Binding a PqqD family protein from Bacillus: a residue-by-residue walk-through

The target is a PqqD family protein from Bacillus, and the site in question poses a mixed chemical problem. One part is the edge of a β-strand, where the backbone of I30, K32 and N34 can pair with a strand from a partner. On one side of it lies a greasy hollow lined by V36, G37, C40, F73 and V76, with the charged D69 at its rim. On the other side, L16, I21, L23 and Y28 form a second oily surface, with the acids D17 and E19 close by. A binder has to satisfy backbone groups, cover two greasy patches and respect the charges between them. All structures and binding outcomes here are computed predictions; nothing has been measured in a laboratory.

Target sequence: MSIKYIRRSDYEATILDDEVIILNTDNYTITKVNEVGGFCWELLHESLTINNIIDALQTKYYQDQTEEDVESFLSVMMECGLVKHAD

The starting binder is a 91-residue minibinder. A loop (residues 7 to 12) leads into a short strand (13 to 16) that pairs with the target's edge, and two helices cover the second greasy surface. Each variant below is compared with the incumbent, the best design so far.

Starting binder: QKKDKAVKSKFVDFTYNPTDPDSFEKFIESLRSILDKVKKKLKKKKIKRTEPVLEVLGEILYVYSLKKNPEDKKEVDELLKEIEELKKEIQ

This is the structural model for those sequences.
């Protein structure tokens, strides 16, 4: 049994070139993520484990992403109110 | 427990948090960079007719312009005007 993560809500996001801007109208924060972060954001409209996210990143980018990289991303996104545990 | 540690991610460039006055300057810098990119794409005709980010950014900035004692109200008002001008050009 693994902890799952999901968007807290489907907050408005937009893409300009390789940048993604996510706007939280519940706490009035603005979060700018890079292309990899934007890909993870797209995945998180479904409940996913860290390993689900790592596997998707490896498939998309052919790069080894560490568990720490994904954990840090999820921690930042939870802190700014964009992601929650799905339990 | 690490209550003085800010968590960072190589996938996240920044978060503007209205309860943290230190983040406002970085927000303004990032917003100006975003607006410069929008202007550049508009001159190259590579941008969509409607940009949801401009509409939502305008709403967030408007809320901040109404808050008691915003630190940089003049800059917020100038950015709001610039956003409105860009929205008209895209439409």
């Amino acid at each position: 049994m693994s902890i799952k993560y999901i968007r807290r809500s489907d907050y408005e996001a937009t893409i300009l070139d390789d940048e993604v801007i996510i706007l939280n109208t519940d706490n009035y924060t603005i979060t700018k993520v890079n292309e990899v972060g934007g890909f993870c954001w797209e995945l998180l409209h479904e409940s996913l484990t860290i390993n689900n996210i790592i596997d998707a990143l490896q498939t998309k980018y052919y790069q080894d992403q560490t568990e720490e990289d994904v954990e840090s991303f999820l921690s930042v996104m939870m802190e700014c109110g964009l992601v929650k545990h799905a339990d | 427990q690490k209550k003085d540690k800010a968590v960072k991610s190589k996938f996240v460039d920044f978060t503007y948090n209205p309860t943290d006055p230190d983040s406002f300057e970085k927000f303004i810098e990032s917003l100006r960079s975003i607006l410069d990119k929008v202007k550049k794409k508009l001159k190259k005709k590579k941008i969509k007719r409607t940009e949801p980010v401009l509409e939502v950014l305008g709403e967030i900035l408007y809320v901040y312009s109404l808050k008691k004692n915003p630190e940089d109200k003049k800059e917020v008002d100038e950015l709001l005007k610039e956003i409105e001008e860009l929205k008209k050009e895209i439409q």

The first variant carries two swaps: N to S at position 17, in the loop after the binder's strand, and V to I at position 38, in helix 1. It is more likely to bind, by the model, and becomes the incumbent. N17 only grazes the target's T29, and S17 grazes Y28 and T29. V38 has no lasting contact, while I38 just reaches L16. The larger greasy side chain may help a little beside L16, but such small changes hardly explain the gain, and the two swaps cannot be separated.

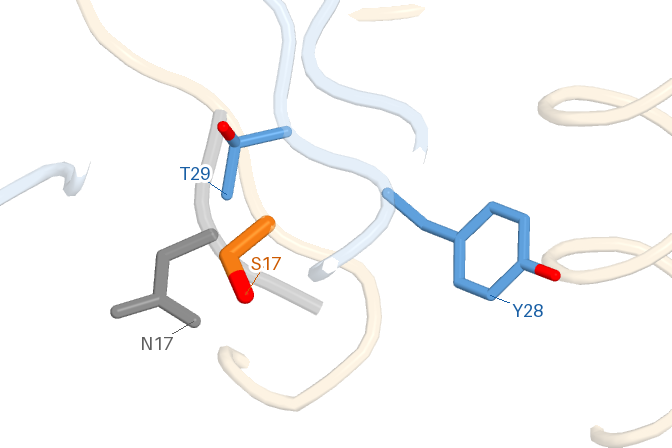
N to S at position 17, with the target's Y28 and T29; the old side chain is gray, the new one orange and the target's residues blue. Only one of the repeated predictions is pictured each time, with dashes for its possible hydrogen bonds; some don't hold up in repeat predictions, and the text doesn't count them.

The next variant pairs I to N at position 34 with K to R at position 37, both in helix 1. It is less likely to bind, by the model, so the incumbent stays. I34 sits against the target's L16 and I21, and the binder's new N34 still touches both. R37 keeps K37's contact with L16 and its salt bridge to D17, and adds one to E19. A polar amide probably suits the oily L16 and I21 poorly, though the paired swaps leave the blame unproven.

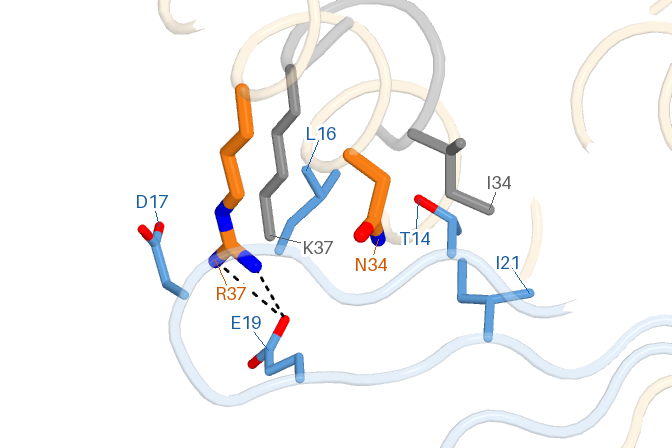
I to N at position 34 and K to R at position 37, with the target's T14, L16, D17, E19 and I21.

Now F to Y at position 11, in the loop just before the strand. The model rates this variant about as likely to bind, and the incumbent is kept. F11 pairs through its backbone with the target's N34, while its ring fills the hollow formed by V36, G37, C40, Q65, D69 and F73. Y11 keeps the pairing and most of the hollow, loses C40 and gains a hydrogen bond to Q65. That new bond may roughly pay for putting a hydroxyl in a largely greasy place.

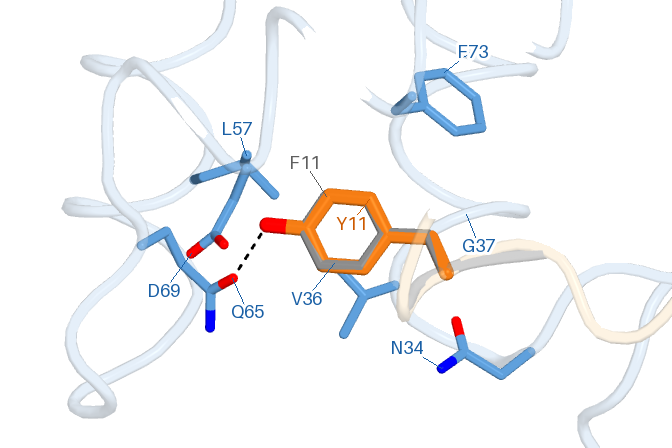
F to Y at position 11, with the target's N34, V36, G37, L57, Q65, D69 and F73.

At position 30, in helix 1, the swap is S to L. This variant is more likely to bind, by the model, and is carried forward. S30 makes no lasting contact, whereas L30 lies against the target's I21. Nearby, I34 trades L16 for T14, and K37 gives up its salt bridge to D17 while its side chain hydrogen-bonds to the backbone of I15. The likeliest reason for the gain is greasy meeting greasy at I21.

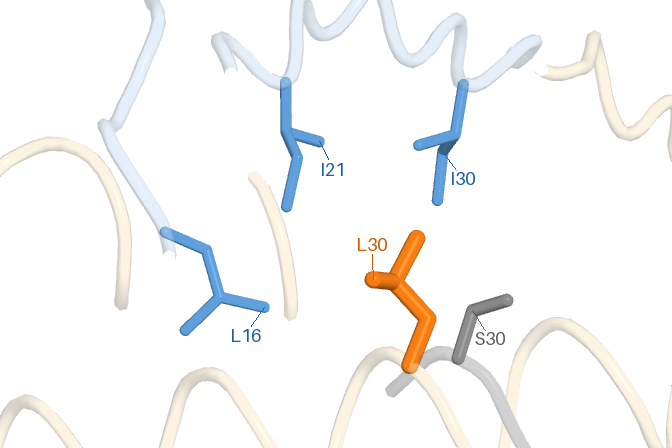
S to L at position 30, with the target's L16, I21 and I30.

Position 11 comes up again, this time with F to M. The variant is less likely to bind, by the model, and is set aside. M11 keeps the backbone pairing with N34 and still touches V36, G37, D69 and F73, but loses Q65. Elsewhere, D13 gains a salt bridge to K32 and S9 loses its contact with F73. Methionine is greasy but not aromatic, so the hollow may favor a ring, which both F and Y provide.

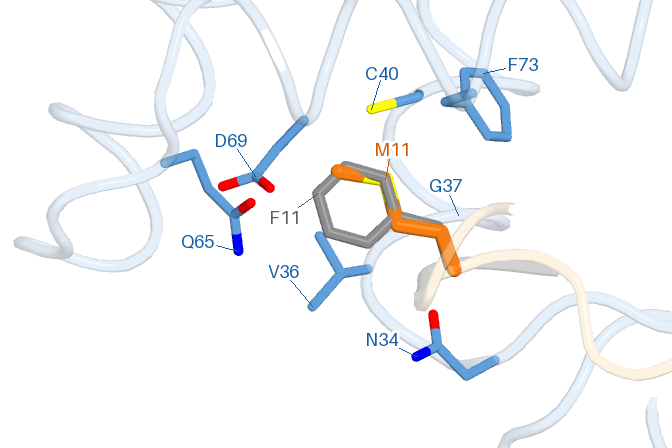
F to M at position 11, with the target's N34, V36, G37, C40, Q65, D69 and F73.

Two residues earlier in the same loop, the swap is S to A at position 9. By the model this variant is less likely to bind, and the incumbent remains. S9 nestles against the target's S72, F73 and V76, and A9 holds none of them steadily. F11 gains a contact with the target's L57 and D13 a salt bridge to K32, without making up the difference. The swap removes only a hydroxyl, which suggests that a little polarity is useful here, although no hydrogen bond is seen.

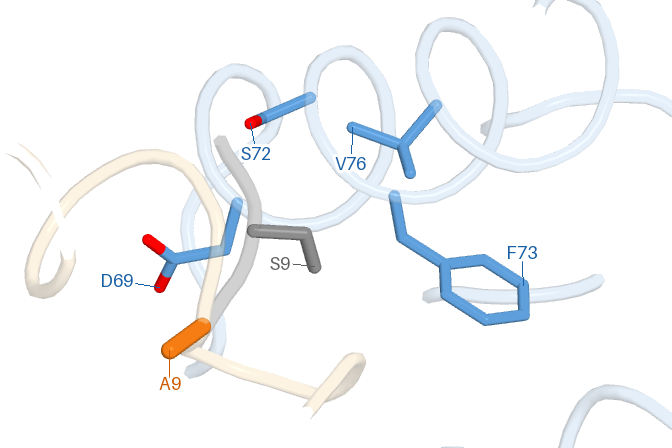
S to A at position 9, with the target's D69, S72, F73 and V76.

In helix 2, L to Q at position 57 is next. This variant is much less likely to bind, by the model, and is not kept. The binder's L57 covers the target's L23; Q57 loses that contact and only brushes I21. Further off, T15 loses T29, L30 loses I21 and I34 loses T14. A polar amide is probably a poor replacement for a greasy side chain facing L23.

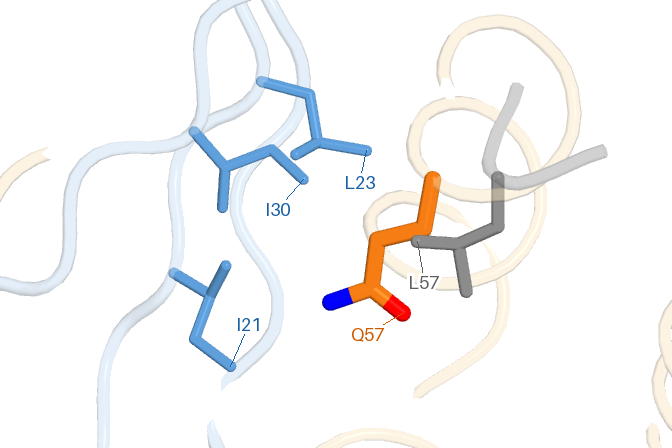
L to Q at position 57, with the target's I21, L23 and I30.

Back at position 9, the swap is S to F. The variant is less likely to bind, by the model, leaving the incumbent in place. F9 loses S72, F73 and V76 and merely skims D69. F11 again gains the target's L57 and D13 again gains a salt bridge to K32, while I60 lets go of L23. The ring is probably too bulky for the spot that serine occupies.

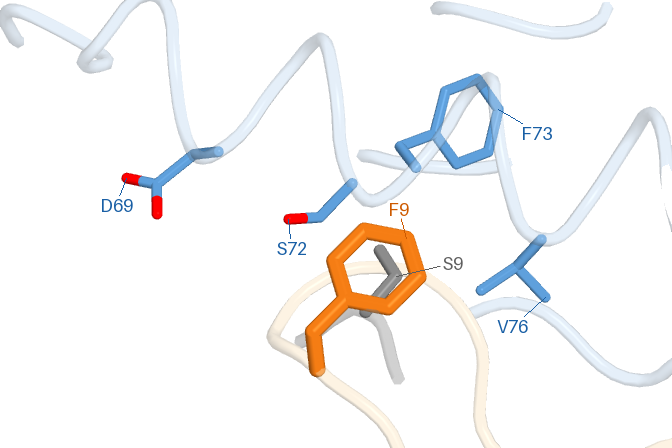
S to F at position 9, with the target's D69, S72, F73 and V76.

Position 57 also receives L to N. This variant is much less likely to bind, by the model, and goes no further. The model cannot settle on a reliable placement for it, so there are no new contacts to weigh against L57's hold on the target's L23. As with Q57, the likely trouble is a polar amide where a greasy side chain belongs.

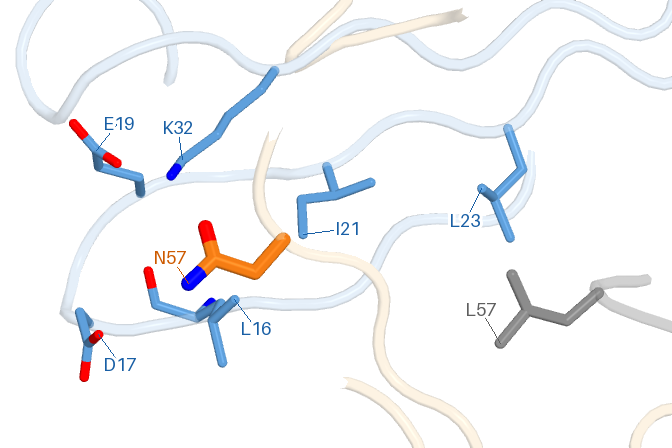
L to N at position 57, with the variant laid onto the earlier design's pose, and the target's L16, D17, E19, I21, L23 and K32.

At position 13, the first residue of the binder's strand, the swap is D to L. The variant comes out about as likely to bind, by the model, and the incumbent stays. D13 pairs through its backbone with K32 and rests on that residue, but its negative charge lies near the target's E19. L13 loses the pairing and leans on V33 instead, and F14 loses its packing against K32. Relief from the repulsion at E19 may offset what is lost.

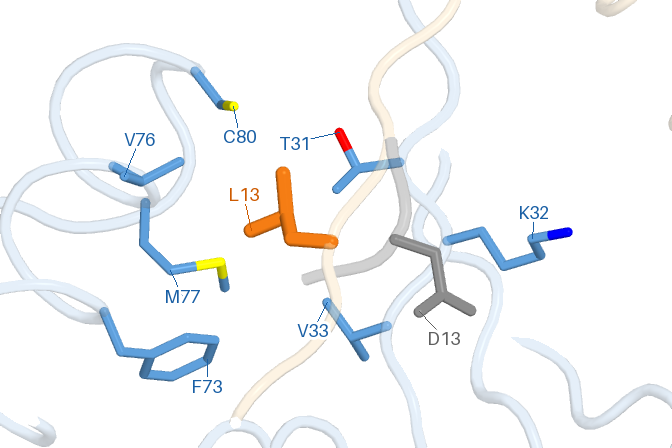
D to L at position 13, with the target's T31, K32, V33, F73, V76, M77 and C80.

Further along the strand comes T to S at position 15. This variant is more likely to bind, by the model, and becomes the new incumbent. T15 hydrogen-bonds to the target's T31 and touches T29 and C80. S15 keeps the hydrogen bond and sits against T31, giving up the other two. Y16 gains I30 and Y64 gains Y28, while V12 loses V33. Serine keeps the hydroxyl but is smaller, which may let its neighbors settle better.

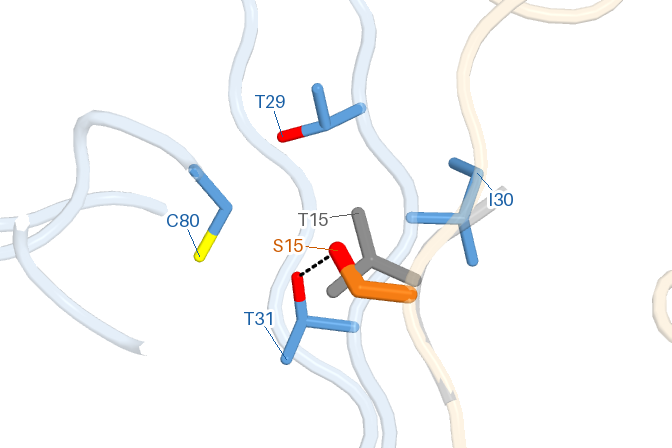
T to S at position 15, with the target's T29, I30, T31 and C80.

Out in helix 3, the swap is K to F at position 87. It leaves the variant less likely to bind, by the model, so it is dropped. Neither K87 nor F87 has a lasting contact with the target. Elsewhere Y16 loses I30, and both I60 and Y64 lose Y28. Nothing at position 87 itself explains why.

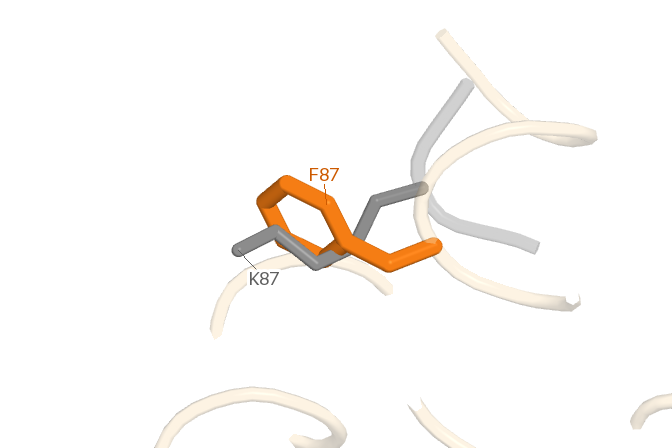
K to F at position 87, where no target residue is close enough to be drawn.

Another variant combines K to R at position 10, in the loop, with F to H at position 14, in the strand. It is less likely to bind, by the model, and the incumbent holds. R10 keeps the backbone hydrogen bond to the target's N34 and the salt bridge to D69, and adds a hydrogen bond to Q65. H14 keeps F14's backbone pairing with K32 but not its side-chain contact there. V12 gains V33, while F11 loses Q65, S15 loses its packing on T31 and I60 loses Y28. Since position 10 keeps its positive charge, the smaller, more polar ring at 14 is a suspect, but the pair was never split.

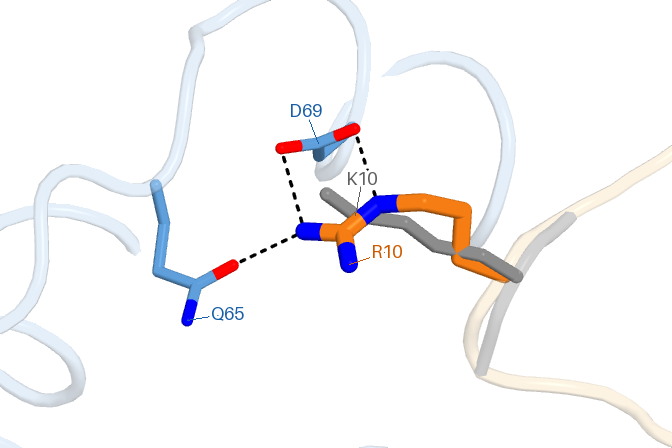
K to R at position 10, with the target's Q65 and D69.

F to Y at position 11 now returns, with S15 in the incumbent. Once more the variant is about as likely to bind, by the model, and it is not carried forward. F11 now touches the target's L57 as well as V36, G37, C40, Q65, D69 and F73. Y11 drops C40 and L57 and exchanges its packing on Q65 for a hydrogen bond, while I34 loses I21. The same trade of greasy contact for a polar one seems to balance again.

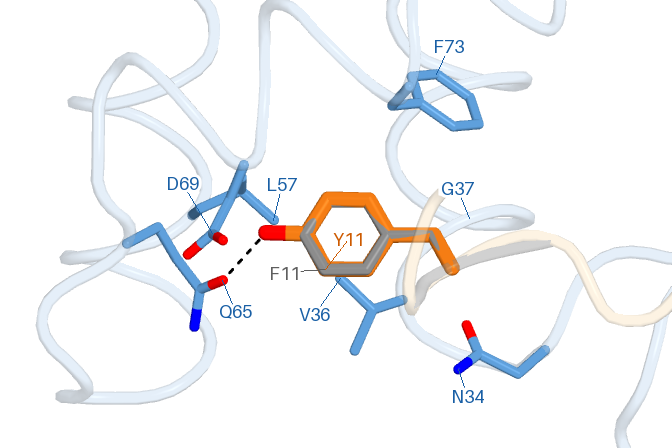
F to Y at position 11, with the target's N34, V36, G37, L57, Q65, D69 and F73.

In helix 1, position 33 goes from S to W. The variant is much less likely to bind, by the model, and is left behind. S33 barely reaches L16, whereas W33 spreads over L16, I21 and K32. V12 gains V33, D13 a salt bridge to K32, and L30 moves from I21 to I30. Against that, I34 loses T14 and Y64 loses its side chain's hydrogen bond to the backbone of Y28. The large side chain probably wins its own contacts by disturbing its neighbors.

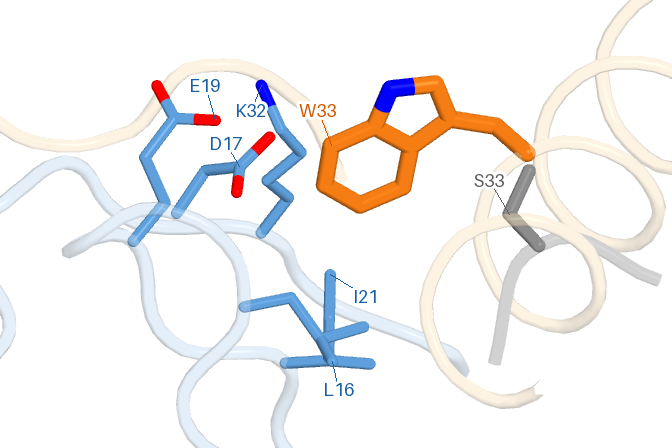
S to W at position 33, with the target's L16, D17, E19, I21 and K32.

Also in helix 1 is F to Y at position 27. This variant is much less likely to bind, by the model, and the incumbent stands. Both F27 and Y27 lie against the target's I30. Around them, L30 moves from I21 to I30 and L31 gains I30, while Y16 loses I30 and I34 loses T14. The added hydroxyl is probably unwelcome in greasy surroundings, though the contact at 27 itself looks unchanged.

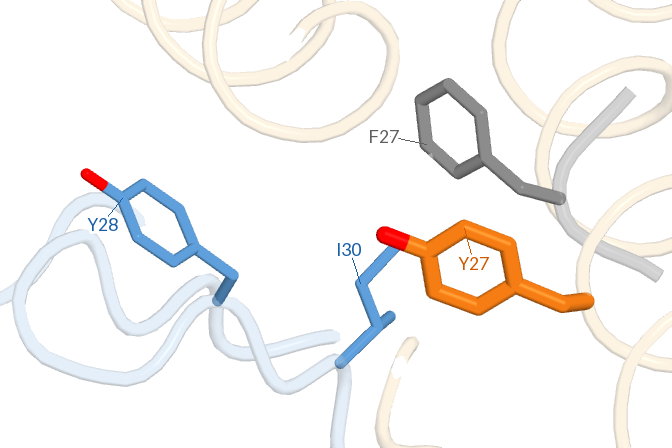
F to Y at position 27, with the target's Y28 and I30.

Position 15, in the strand, is swapped again, from S to D. The model makes this variant much less likely to bind, and it is rejected. D15 loses the hydrogen bond to T31 and touches C80 instead. V7 gains S75, V12 gains V33 and L30 shifts from I21 to I30, but Y16 loses I30 and I34 loses T14. A charged acid probably cannot stand in for the neutral hydroxyl that S and T both offer.

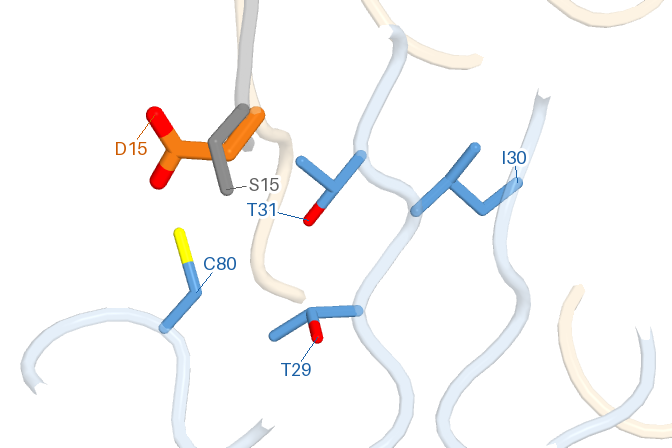
S to D at position 15, with the target's T29, I30, T31 and C80.

In helix 2, the swap is E to R at position 59. The result is a variant less likely to bind, by the model, and the incumbent is unchanged. E59 hydrogen-bonds to the target's Y28 and rests against it; R59 has no lasting contact. Y16 also loses I30, and I60 loses Y28. The simplest reading is that the longer, positively charged side chain cannot replace the glutamate's bond to Y28.

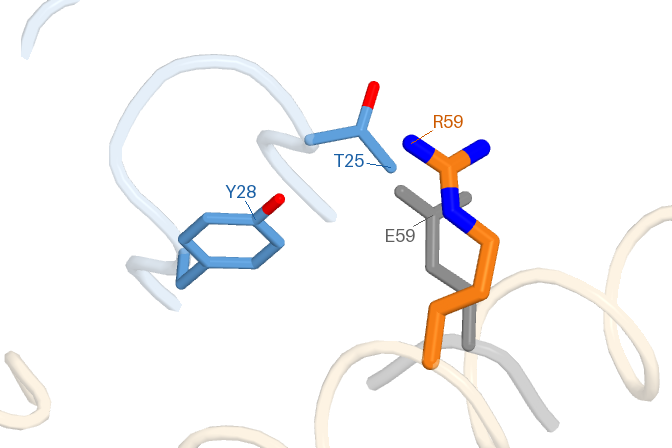
E to R at position 59, with the target's T25 and Y28.

At position 17, in the loop after the strand, S becomes E. This variant is less likely to bind, by the model, and is not adopted. S17 only grazes Y28 and T29, while E17 makes a fuller contact with T29. V12 gains V33, but Y16 loses I30 and I60 loses Y28. A larger, charged side chain may unsettle this edge, so that its extra contact does not pay.

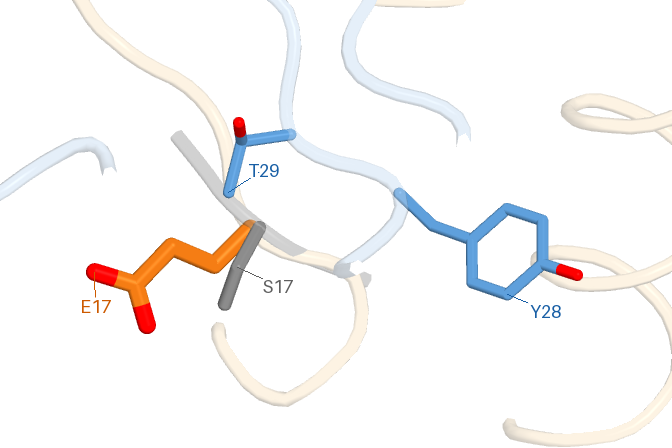
S to E at position 17, with the target's Y28 and T29.

With that last comparison, the best design is the incumbent that carries S15, S17, L30 and I38. It is much more likely to bind than the starting binder, by the model, and its interface is predicted with confidence.

Final binder: QKKDKAVKSKFVDFSYSPTDPDSFEKFIELLRSILDKIKKKLKKKKIKRTEPVLEVLGEILYVYSLKKNPEDKKEVDELLKEIEELKKEIQ

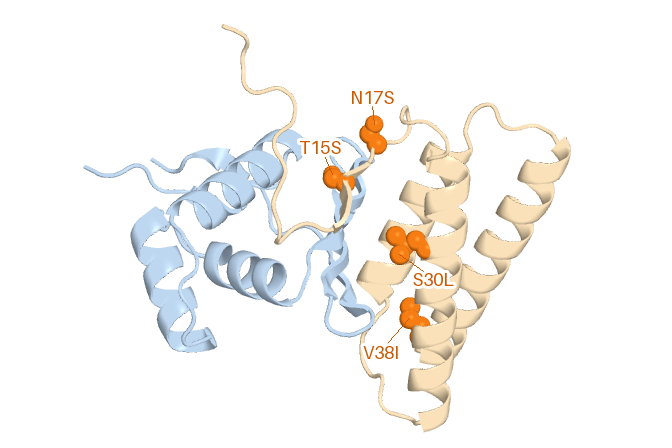
The whole final complex, with the target pale blue, the binder pale orange and the side chains that differ from the start shown as orange spheres.

What does this target want from a binder? The predictions favor a strand that pairs with the backbone of I30, K32 and N34, with well-chosen side chains on either side. At position 11, use an aromatic ring to fill the hollow around V36, G37 and F73: F and Y are rated alike, and M falls behind. Position 9 wants something small and polar, since both A and F do worse than S. Position 15 wants a small hydroxyl side chain near T31, with S preferred to T and the charged D strongly disfavored.

Over the second patch, the predictions favor greasy side chains. Keep L at position 57, where both amides fare very badly, and keep F at 27, where even one added hydroxyl is costly. L at 30 is a useful addition beside I21. I at 34 also looks right, though its replacement was tried only alongside a change at 37. Position 59 favors E, which bonds to Y28, over R. Keep 33 small, because a W there is predicted to do great harm despite touching more of the target.

Other lessons are softer. Position 13 tolerates either D or L. S at 17 is preferred to E, but its advantage over N is tied up with the change at 38. The positive charge at 10 faces D69 and F14 rests on K32, yet their joint replacement does not show which matters more. V56, I60, V63 and Y64 also line the interface, but no swap tests them. Above all, avoid polar amides against L23, charge beside T31 and bulk where space is short, and do not judge a swap by its own contacts alone: several that gain contacts are still predicted to bind less well.